Interviewer: The target is bacterial NADH-quinone oxidoreductase subunit C: MDNDSILAFIKTRFPEAILGSHTFRNELTLIVERDCIGDIARFLKENEELDFNFLSDLCGVDRVQTDDVFEVVYHLYSIQKNHRLRIKVSVPSDESCIPTVTGIWKTADWHERETYDMFGIKFVGHPDLRKILTPEDFEGHPLRKDYPVDGRQPATLRDTYRRGEA

The starting minibinder is: HRMSELALFFLRRGDVSLKEIVTFLWENGYIDSEEAPRLLYRTLVARVFGNEELYDEVRAEVYAIVAENLREEAAQ

This is the structural model for those sequences.
Amino acid sequence: MDNDSILAFIKTRFPEAILGSHTFRNELTLIVERDCIGDIARFLKENEELDFNFLSDLCGVDRVQTDDVFEVVYHLYSIQKNHRLRIKVSVPSDESCIPTVTGIWKTADWHERETYDMFGIKFVGHPDLRKILTPEDFEGHPLRKDYPVDGRQPATLRDTYRRGEA
Amino acid sequence: HRMSELALFFLRRGDVSLKEIVTFLWENGYIDSEEAPRLLYRTLVARVFGNEELYDEVRAEVYAIVAENLREEAAQ
């Protein structure tokens, strides 16, 4: 299915949940309403024509300085259909929560915990949302742009997450 | 042939991270829910702290899993 057909198919089912879309270098990106991500993700996985059976990555982006949000980015792929989709969901910096997708892709369990540890974004409904890399008594979230870099965290950590977005 | 699908995923993407490879292996049952988090954690640590030795160790482990499964599927 090509990008225009994918967009039309999703917009027909979720006309008010798609806040925007764009294509760059033949990769379709959808901007999705936070509260609809769970329903949209399930539709994407379970619909036979879409068949997005592979969540290849889930990561966070700090956009607080420009838009006062954190962004959650989902990289989806259908190996059988040979099509891909990127989804972006903004969450307010002062209410950084989003529904979990662990019920849809089992690997989201780890990726959501990683994103929580790095950014403080809470995944509502996650079965065991706890830190992975930073110690339990560690203060702050090391990939936020306002996190001090004075020897607590290498700056390369933020660059690593930004490259995963490309 | 799921390993052929991984090879197609690599060719079509052109730049696939160790995180994405381990995620694929986990999603498709080549590694279980105990091994996959251990590989993902070590991949994250290696990238975050620039530990090239650890990165090479994890890459070698992941590619050994891929190679073994490719041989098994080719023999079928």
């Amino acid at each position: 299915m090509d990008n225009d057909s994918i967009l039309a198919f999703i917009k027909t089912r979720f006309p008010e949940a798609i806040l925007g879309s764009h294509t760059f270098r033949n990769e379709l990106t959808l901007i999705v309403e936070r509260d609809c991500i769970g329903d949209i993700a399930r539709f994407l996985k379970e619909n036979e024509e879409l068949d997005f059976n592979f969540l290849s990555d889930l990561c966070g982006v700090d956009r607080v300085q420009t838009d006062d949000v954190f962004e959650v980015v989902y990289h989806l792929y259908s190996i059988q259909k040979n099509h891909r989709l990127r989804i972006k969901v903004s969450v307010p910096s002062d209410e950084s929560c989003i529904p979990t997708v662990t019920g849809i892709w089992k690997t989201a369990d780890w990726h959501e915990r990683e994103t929580y540890d790095m950014f403080g974004i809470k995944f509502v409904g996650h079965p065991d949302l706890r830190k992975i890399l930073t110690p339990e008594d560690f203060e702050g979230h090391p990939l936020r742009k306002d996190y001090p870099v004075d020897g607590r965290q290498p700056a390369t950590l933020r660059d690593t997450y930004r490259r995963g977005e490309a | 042939h799921r390993m052929s699908e991984l090879a197609l995923f690599f060719l079509r993407r052109g730049d696939v991270s160790l995180k994405e490879i381990v995620t694929f292996l986990w999603e498709n049952g080549y590694i279980d829910s105990e091994e996959a988090p251990r590989l993902l954690y070590r991949t994250l640590v290696a990238r975050v702290f620039g530990n090239e030795e650890l990165y090479d160790e994890v890459r070698a482990e992941v590619y050994a899993i891929v190679a073994e499964n490719l041989r098994e599927e080719a023999a079928q």

Designer: Every structure and outcome here comes from computational prediction, with nothing measured in an assay.

Interviewer: Binder Glu27, in helix 2, rests against target Thr107. Does E27I give better predicted affinity than the starting design, our parent?

Designer: No, poorer predicted affinity. The mutant has no reliable pose, so its contacts are unknown. Isoleucine cannot hydrogen-bond through its side chain, which may matter beside a polar threonine.

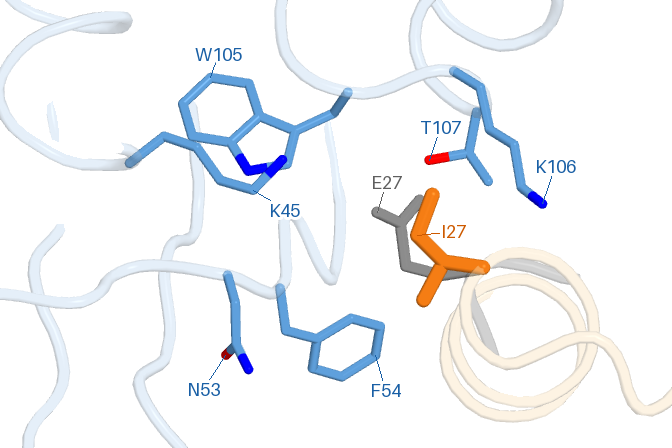
E27I is overlaid on the parent's pose near target Trp105, Lys106 and Thr107, with the old side chain gray, the new one orange and target residues blue. Here and below, any dashes link polar atoms that lie close in one sampled model; some don't hold up in repeat predictions, and the text doesn't count them.

Interviewer: In the same helix, Glu20 packs against target Ser56. How do you rate E20K for affinity?

Designer: Strongly negative, by prediction, and no convincing complex emerges. This spot may tolerate a positive charge poorly, perhaps because the binder's own Lys19 is next door.

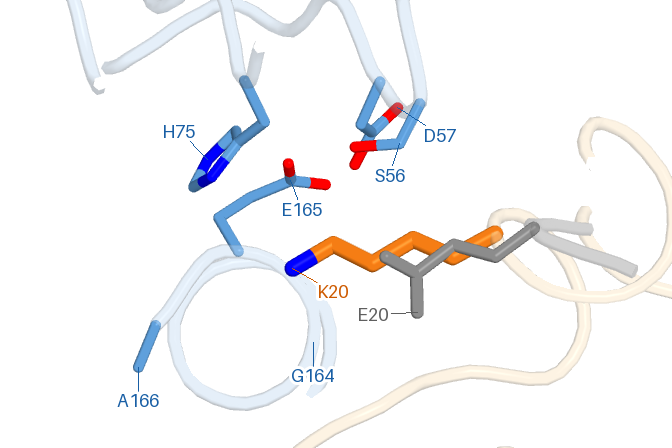
E20K is shown with target Ser56, Asp57 and His75.

Interviewer: Phe24 in helix 2 lies against target Phe54 and Ile79, and Leu40 in helix 3 against target Trp110 and His111. Would you expect F24D/L40Y to help engagement?

Designer: No, it should hinder engagement severely, and the model cannot place the binder with confidence. Aspartate brings charge to a hydrophobic patch, while tyrosine may crowd the leucine's site. Either could be responsible.

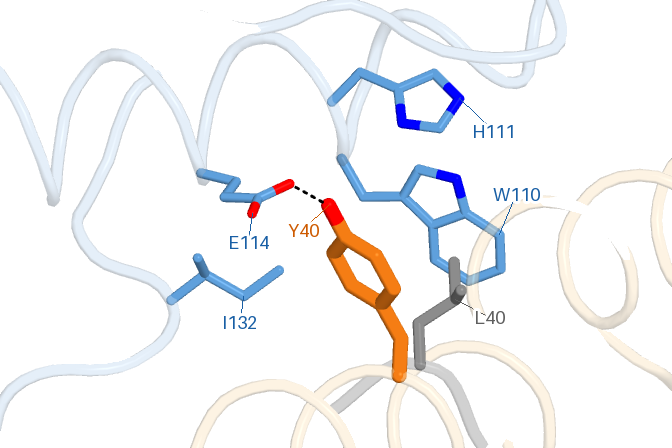
L40Y is shown with target Trp110, His111, Glu114 and Ile132.

Interviewer: What's the verdict on F24V/L40A, at those same two contacts?

Designer: Unfavorable: weaker predicted binding, with an uncertain pose. Both side chains stay nonpolar but shrink, so they probably cover less of the target's aromatic surface. I can't separate their effects.

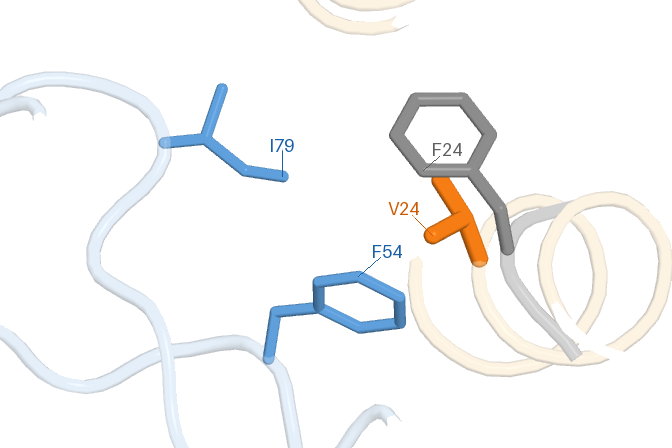
F24V is shown with target Phe54 and Ile79.

Interviewer: Phe9 in helix 1 touches target Phe54 and Tyr77, while Arg47 in helix 3 has no consistent target contact. Is F9H/R47Y tolerated?

Designer: No, predicted affinity is lost, and the binder finds no clear placement. Histidine is more polar than phenylalanine and may suit those target rings less well, though the tyrosine could also contribute.

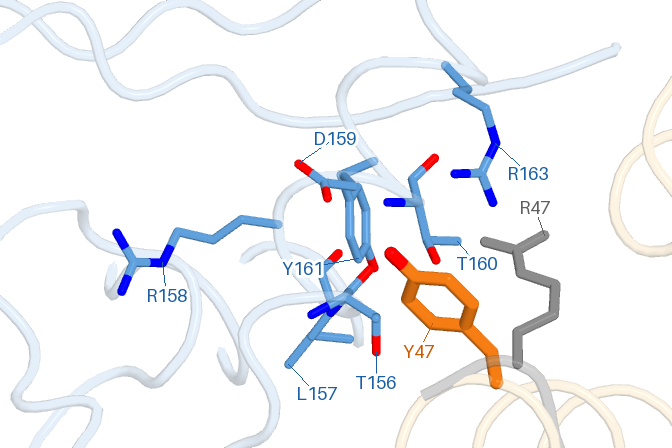
R47Y is overlaid on the parent's pose near target Leu157, Thr160 and Tyr161.

Interviewer: Take Glu27, against target Thr107, together with the unengaged Arg47. Would E27R/R47D be a gain or a loss?

Designer: A large predicted loss, leaving no dependable pose. Both charges reverse. Arginine at 27 might be repelled by nearby target Lys106, but the cost could also come from the aspartate.

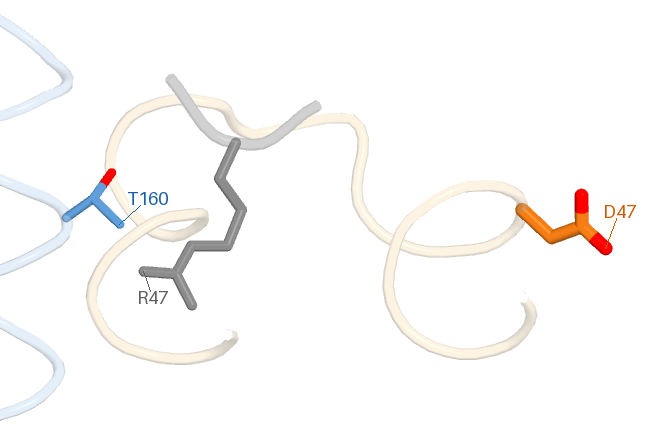
R47D is overlaid on the parent's pose beside target Thr160.

Interviewer: Back to Glu20, against target Ser56. Does E20I improve affinity over the parent?

Designer: No, predicted affinity is about equal, so the parent stays. Ile20 touches target Ser56 and Phe54, and the pose shifts. Binder Tyr41 picks up target Trp110, while binder Phe9 leaves target Tyr77 and binder Arg13 moves away from the like charge of target Arg84. Position 20 apparently needs no acid, so the earlier trouble probably lies with lysine itself.

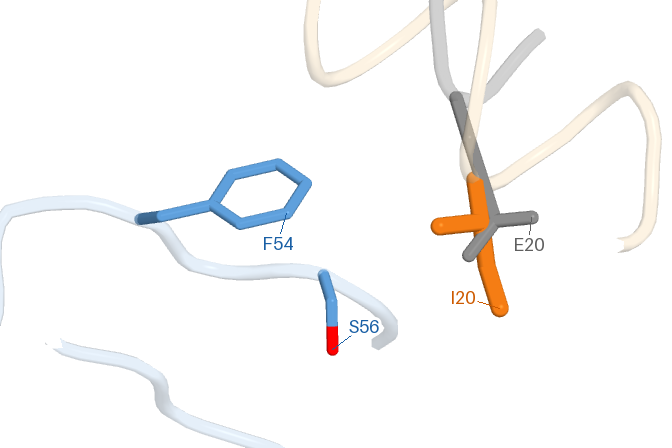
E20I is shown with target Phe54 and Ser56.

Interviewer: Phe24 covers target Phe54 and Ile79, and Glu27 meets target Thr107. How do you rate F24I/E27K?

Designer: Very negative, most likely, with no trustworthy model of the complex. Removing the ring and reversing the charge are both plausible causes. Each position has figured in other losses, but only Glu27 has been changed alone.

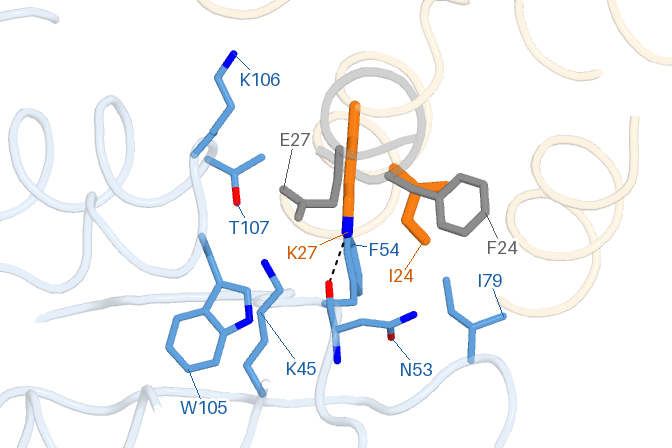
F24I/E27K is shown with target Phe54, Ile79, Lys106 and Thr107.

Interviewer: Glu5 in helix 1 touches target Ile79 and hydrogen-bonds to target Gln80. Thr23 in helix 2 touches target Phe54 and Thr107 and hydrogen-bonds to target His111. Would you expect E5R/T23S to help?

Designer: Yes, it should help greatly, and this mutant becomes the parent. Arg5 only grazes target Asn53, Ile79 and Gln80. Ser23 keeps its packing but loses the hydrogen bond. Binder Glu27 now reaches target Trp105 and hydrogen-bonds to the backbone of target Lys106. Binder Lys19 trades target His111 and the Leu58 backbone for Trp110, and binder Phe9 loses target Tyr77. The smaller serine may let helix 2 settle differently, but neither mutation can take the credit alone.

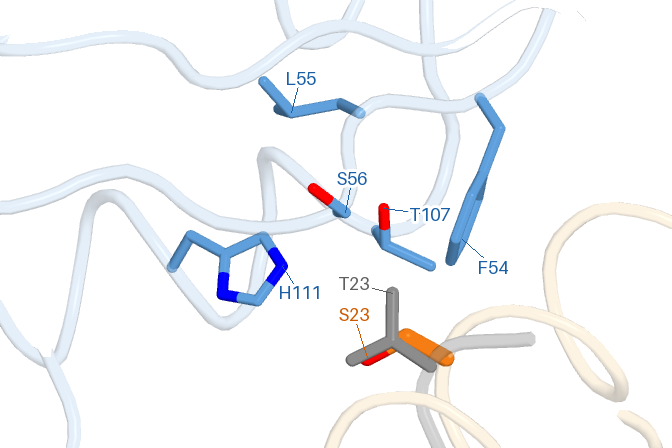
T23S is shown with target Phe54, Thr107 and His111.

Interviewer: In this parent, Phe9 rests on target Phe54 and Arg47 just brushes target Thr160. What's the verdict on F9L/R47Y?

Designer: Unfavorable: binding is predicted to weaken. Leu9 moves to target Ile79, Tyr47 lies against target Thr160 and Tyr161, and binder Glu20 regains target Ser56. These contacts don't explain the decline. Both mutants carrying R47Y lose ground, which casts suspicion on it without isolating it.

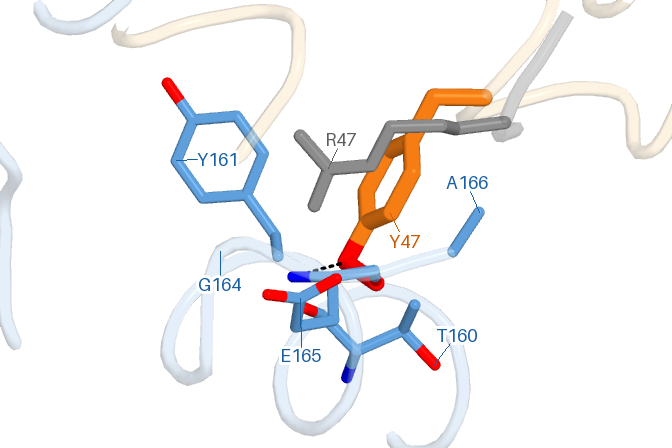
R47Y is shown with target Thr160 and Tyr161.

Interviewer: Lys19 in helix 2 forms salt bridges with target Asp57 and Glu114. It also touches target Trp110, as does binder Leu40. Is K19L/L40M tolerated?

Designer: No, predicted affinity drops sharply. Met40 still meets target Trp110, but Leu19 makes no lasting contact. Binder Arg47 pairs with target Glu114, apparently without compensating. I suspect the missing lysine, since leucine offers the two acids no countercharge, though methionine may share the blame.

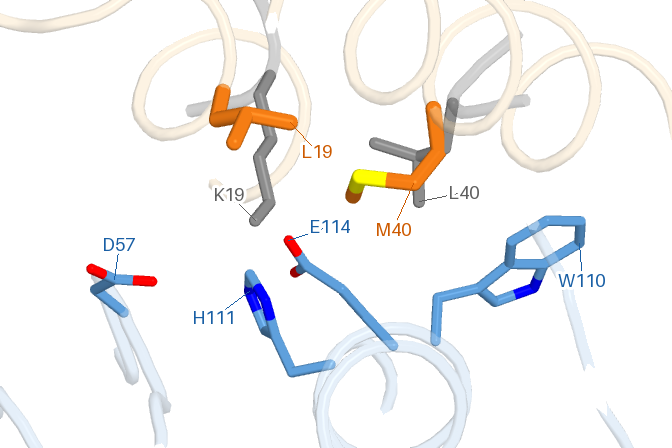
K19L/L40M is shown with target Asp57, Trp110, His111 and Glu114.

Interviewer: Ser33, in helix 3, has no regular contact with the target. Would S33K be a gain or a loss?

Designer: A predicted gain, and it is carried forward. Lys33 makes no stable contact either. Binder Pro37 and Tyr41 now pack against target Trp110, while binder Lys19 lets go of it. The effect may be indirect, through the seating of helix 3 or a longer-range attraction to the target's acids.

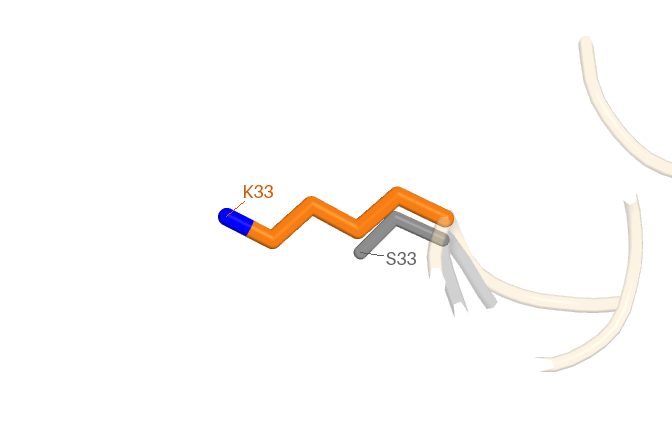
S33K is shown with no target residue close enough to draw.

Interviewer: Further along helix 3, Tyr41 contacts target Trp110 and Ile132, and Phe49 contacts target Pro154. Does Y41W/F49V give better affinity?

Designer: No, much poorer predicted affinity. Trp41 keeps target Ile132 but loses Trp110, and Val49 falls out of contact. The larger ring may fit badly and the valine may be too short, with their shares unresolved.

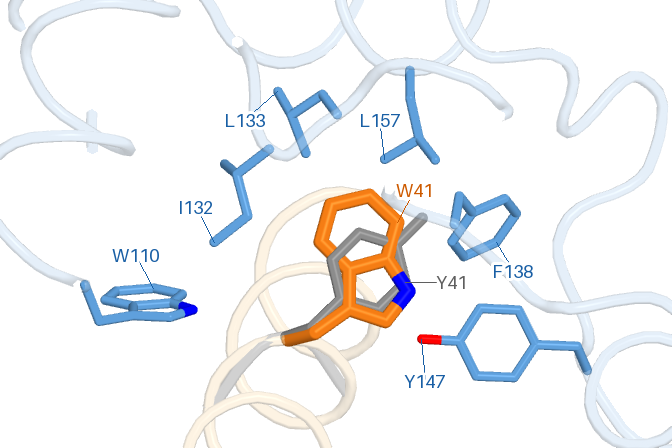
Y41W is shown near target Trp110, Ile132 and Leu133, with the old binder overlaid on the new pose.

Interviewer: Arg5 only skims target Asn53, Ile79 and Gln80. How do you rate R5A?

Designer: Strongly negative, the prediction says. Ala5 retains a faint touch on target Ile79, and binder Tyr41 loses target Trp110. So arginine matters here, although its sparse contacts don't explain how much. Its charge or reach may help orient the binder.

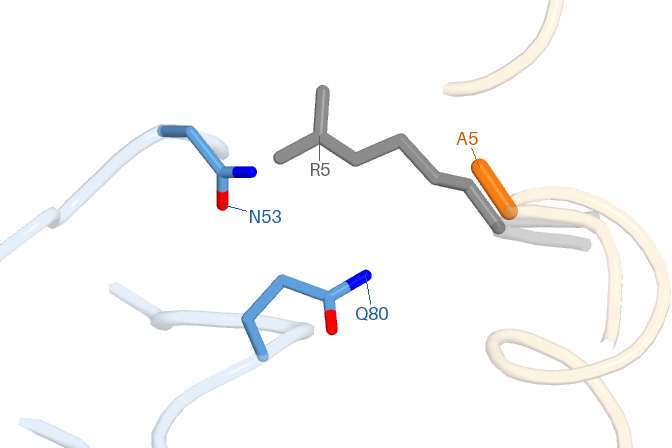
R5A is shown with target Asn53 and Gln80.

Interviewer: Phe9 sits on target Phe54, and Pro37 in helix 3 on target Trp110. Would you expect F9L/P37Y to help?

Designer: Yes, it should help, and it becomes the parent. Leu9 switches to target Ile79. Tyr37 packs against target Asp109, Trp110 and Arg113, and hydrogen-bonds to that aspartate. Binder Arg5 gains packing on target Ile79, binder Lys19 on target His111, and binder Glu20 on target Ser56. Tyrosine's ring and hydroxyl plausibly suit this partly aromatic, partly charged patch. Still, F9L appears in both a loss and a gain, and neither mutation is tested alone.

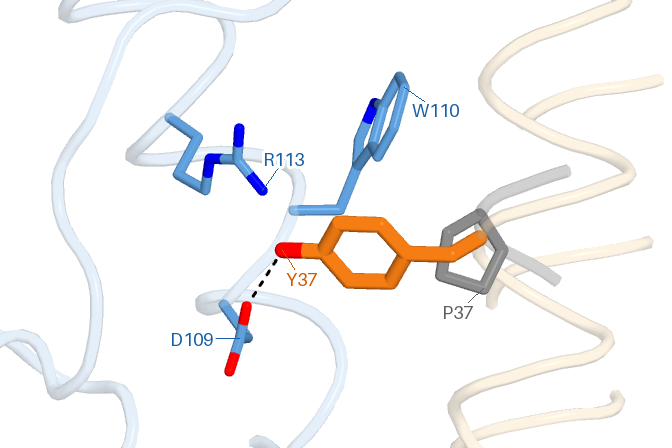
P37Y is shown with target Asp109, Trp110 and Arg113.

Interviewer: Which design is best overall?

Designer: That last mutant, E5R/F9L/T23S/S33K/P37Y relative to the start. It is predicted to bind far better, with a confidently modelled interface: HRMSRLALLFLRRGDVSLKEIVSFLWENGYIDKEEAYRLLYRTLVARVFGNEELYDEVRAEVYAIVAENLREEAAQ

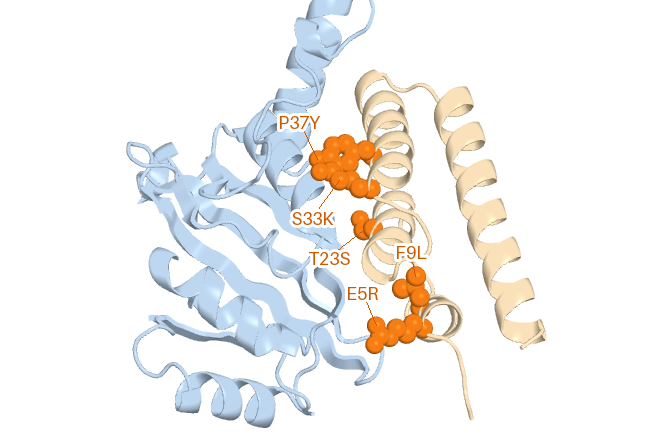
The final complex shows the target in pale blue, the binder in pale orange and the changed side chains as orange spheres.

Interviewer: What does this target want from a binder?

Designer: The predictions favor nonpolar cover on two patches. Binder Phe24 and Leu9 serve the one around target Phe54 and Ile79. Binder Leu40, Tyr41 and Leu44 gather on target Trp110, and binder Val48 and Phe49 extend that surface toward target Leu133 and Phe138.

They also favor well-placed polar groups: binder Lys19 between target Asp57 and Glu114, and binder Glu27 against the backbone of target Lys106 and Thr107. Target Asp109 takes a hydrogen bond from binder Tyr37 and, in the final model, a salt bridge from binder Lys33. Arginine at binder position 5 and a small serine at 23 belong to the favored combination, while position 20 accepts glutamate or isoleucine.

On the binder, the clearest things to avoid are lysine at 20, isoleucine at 27 and alanine at 5. Paired mutations also argue, less directly, against removing Lys19, putting a positive charge at 27, or resizing the side chains at 24, 40, 41 and 49.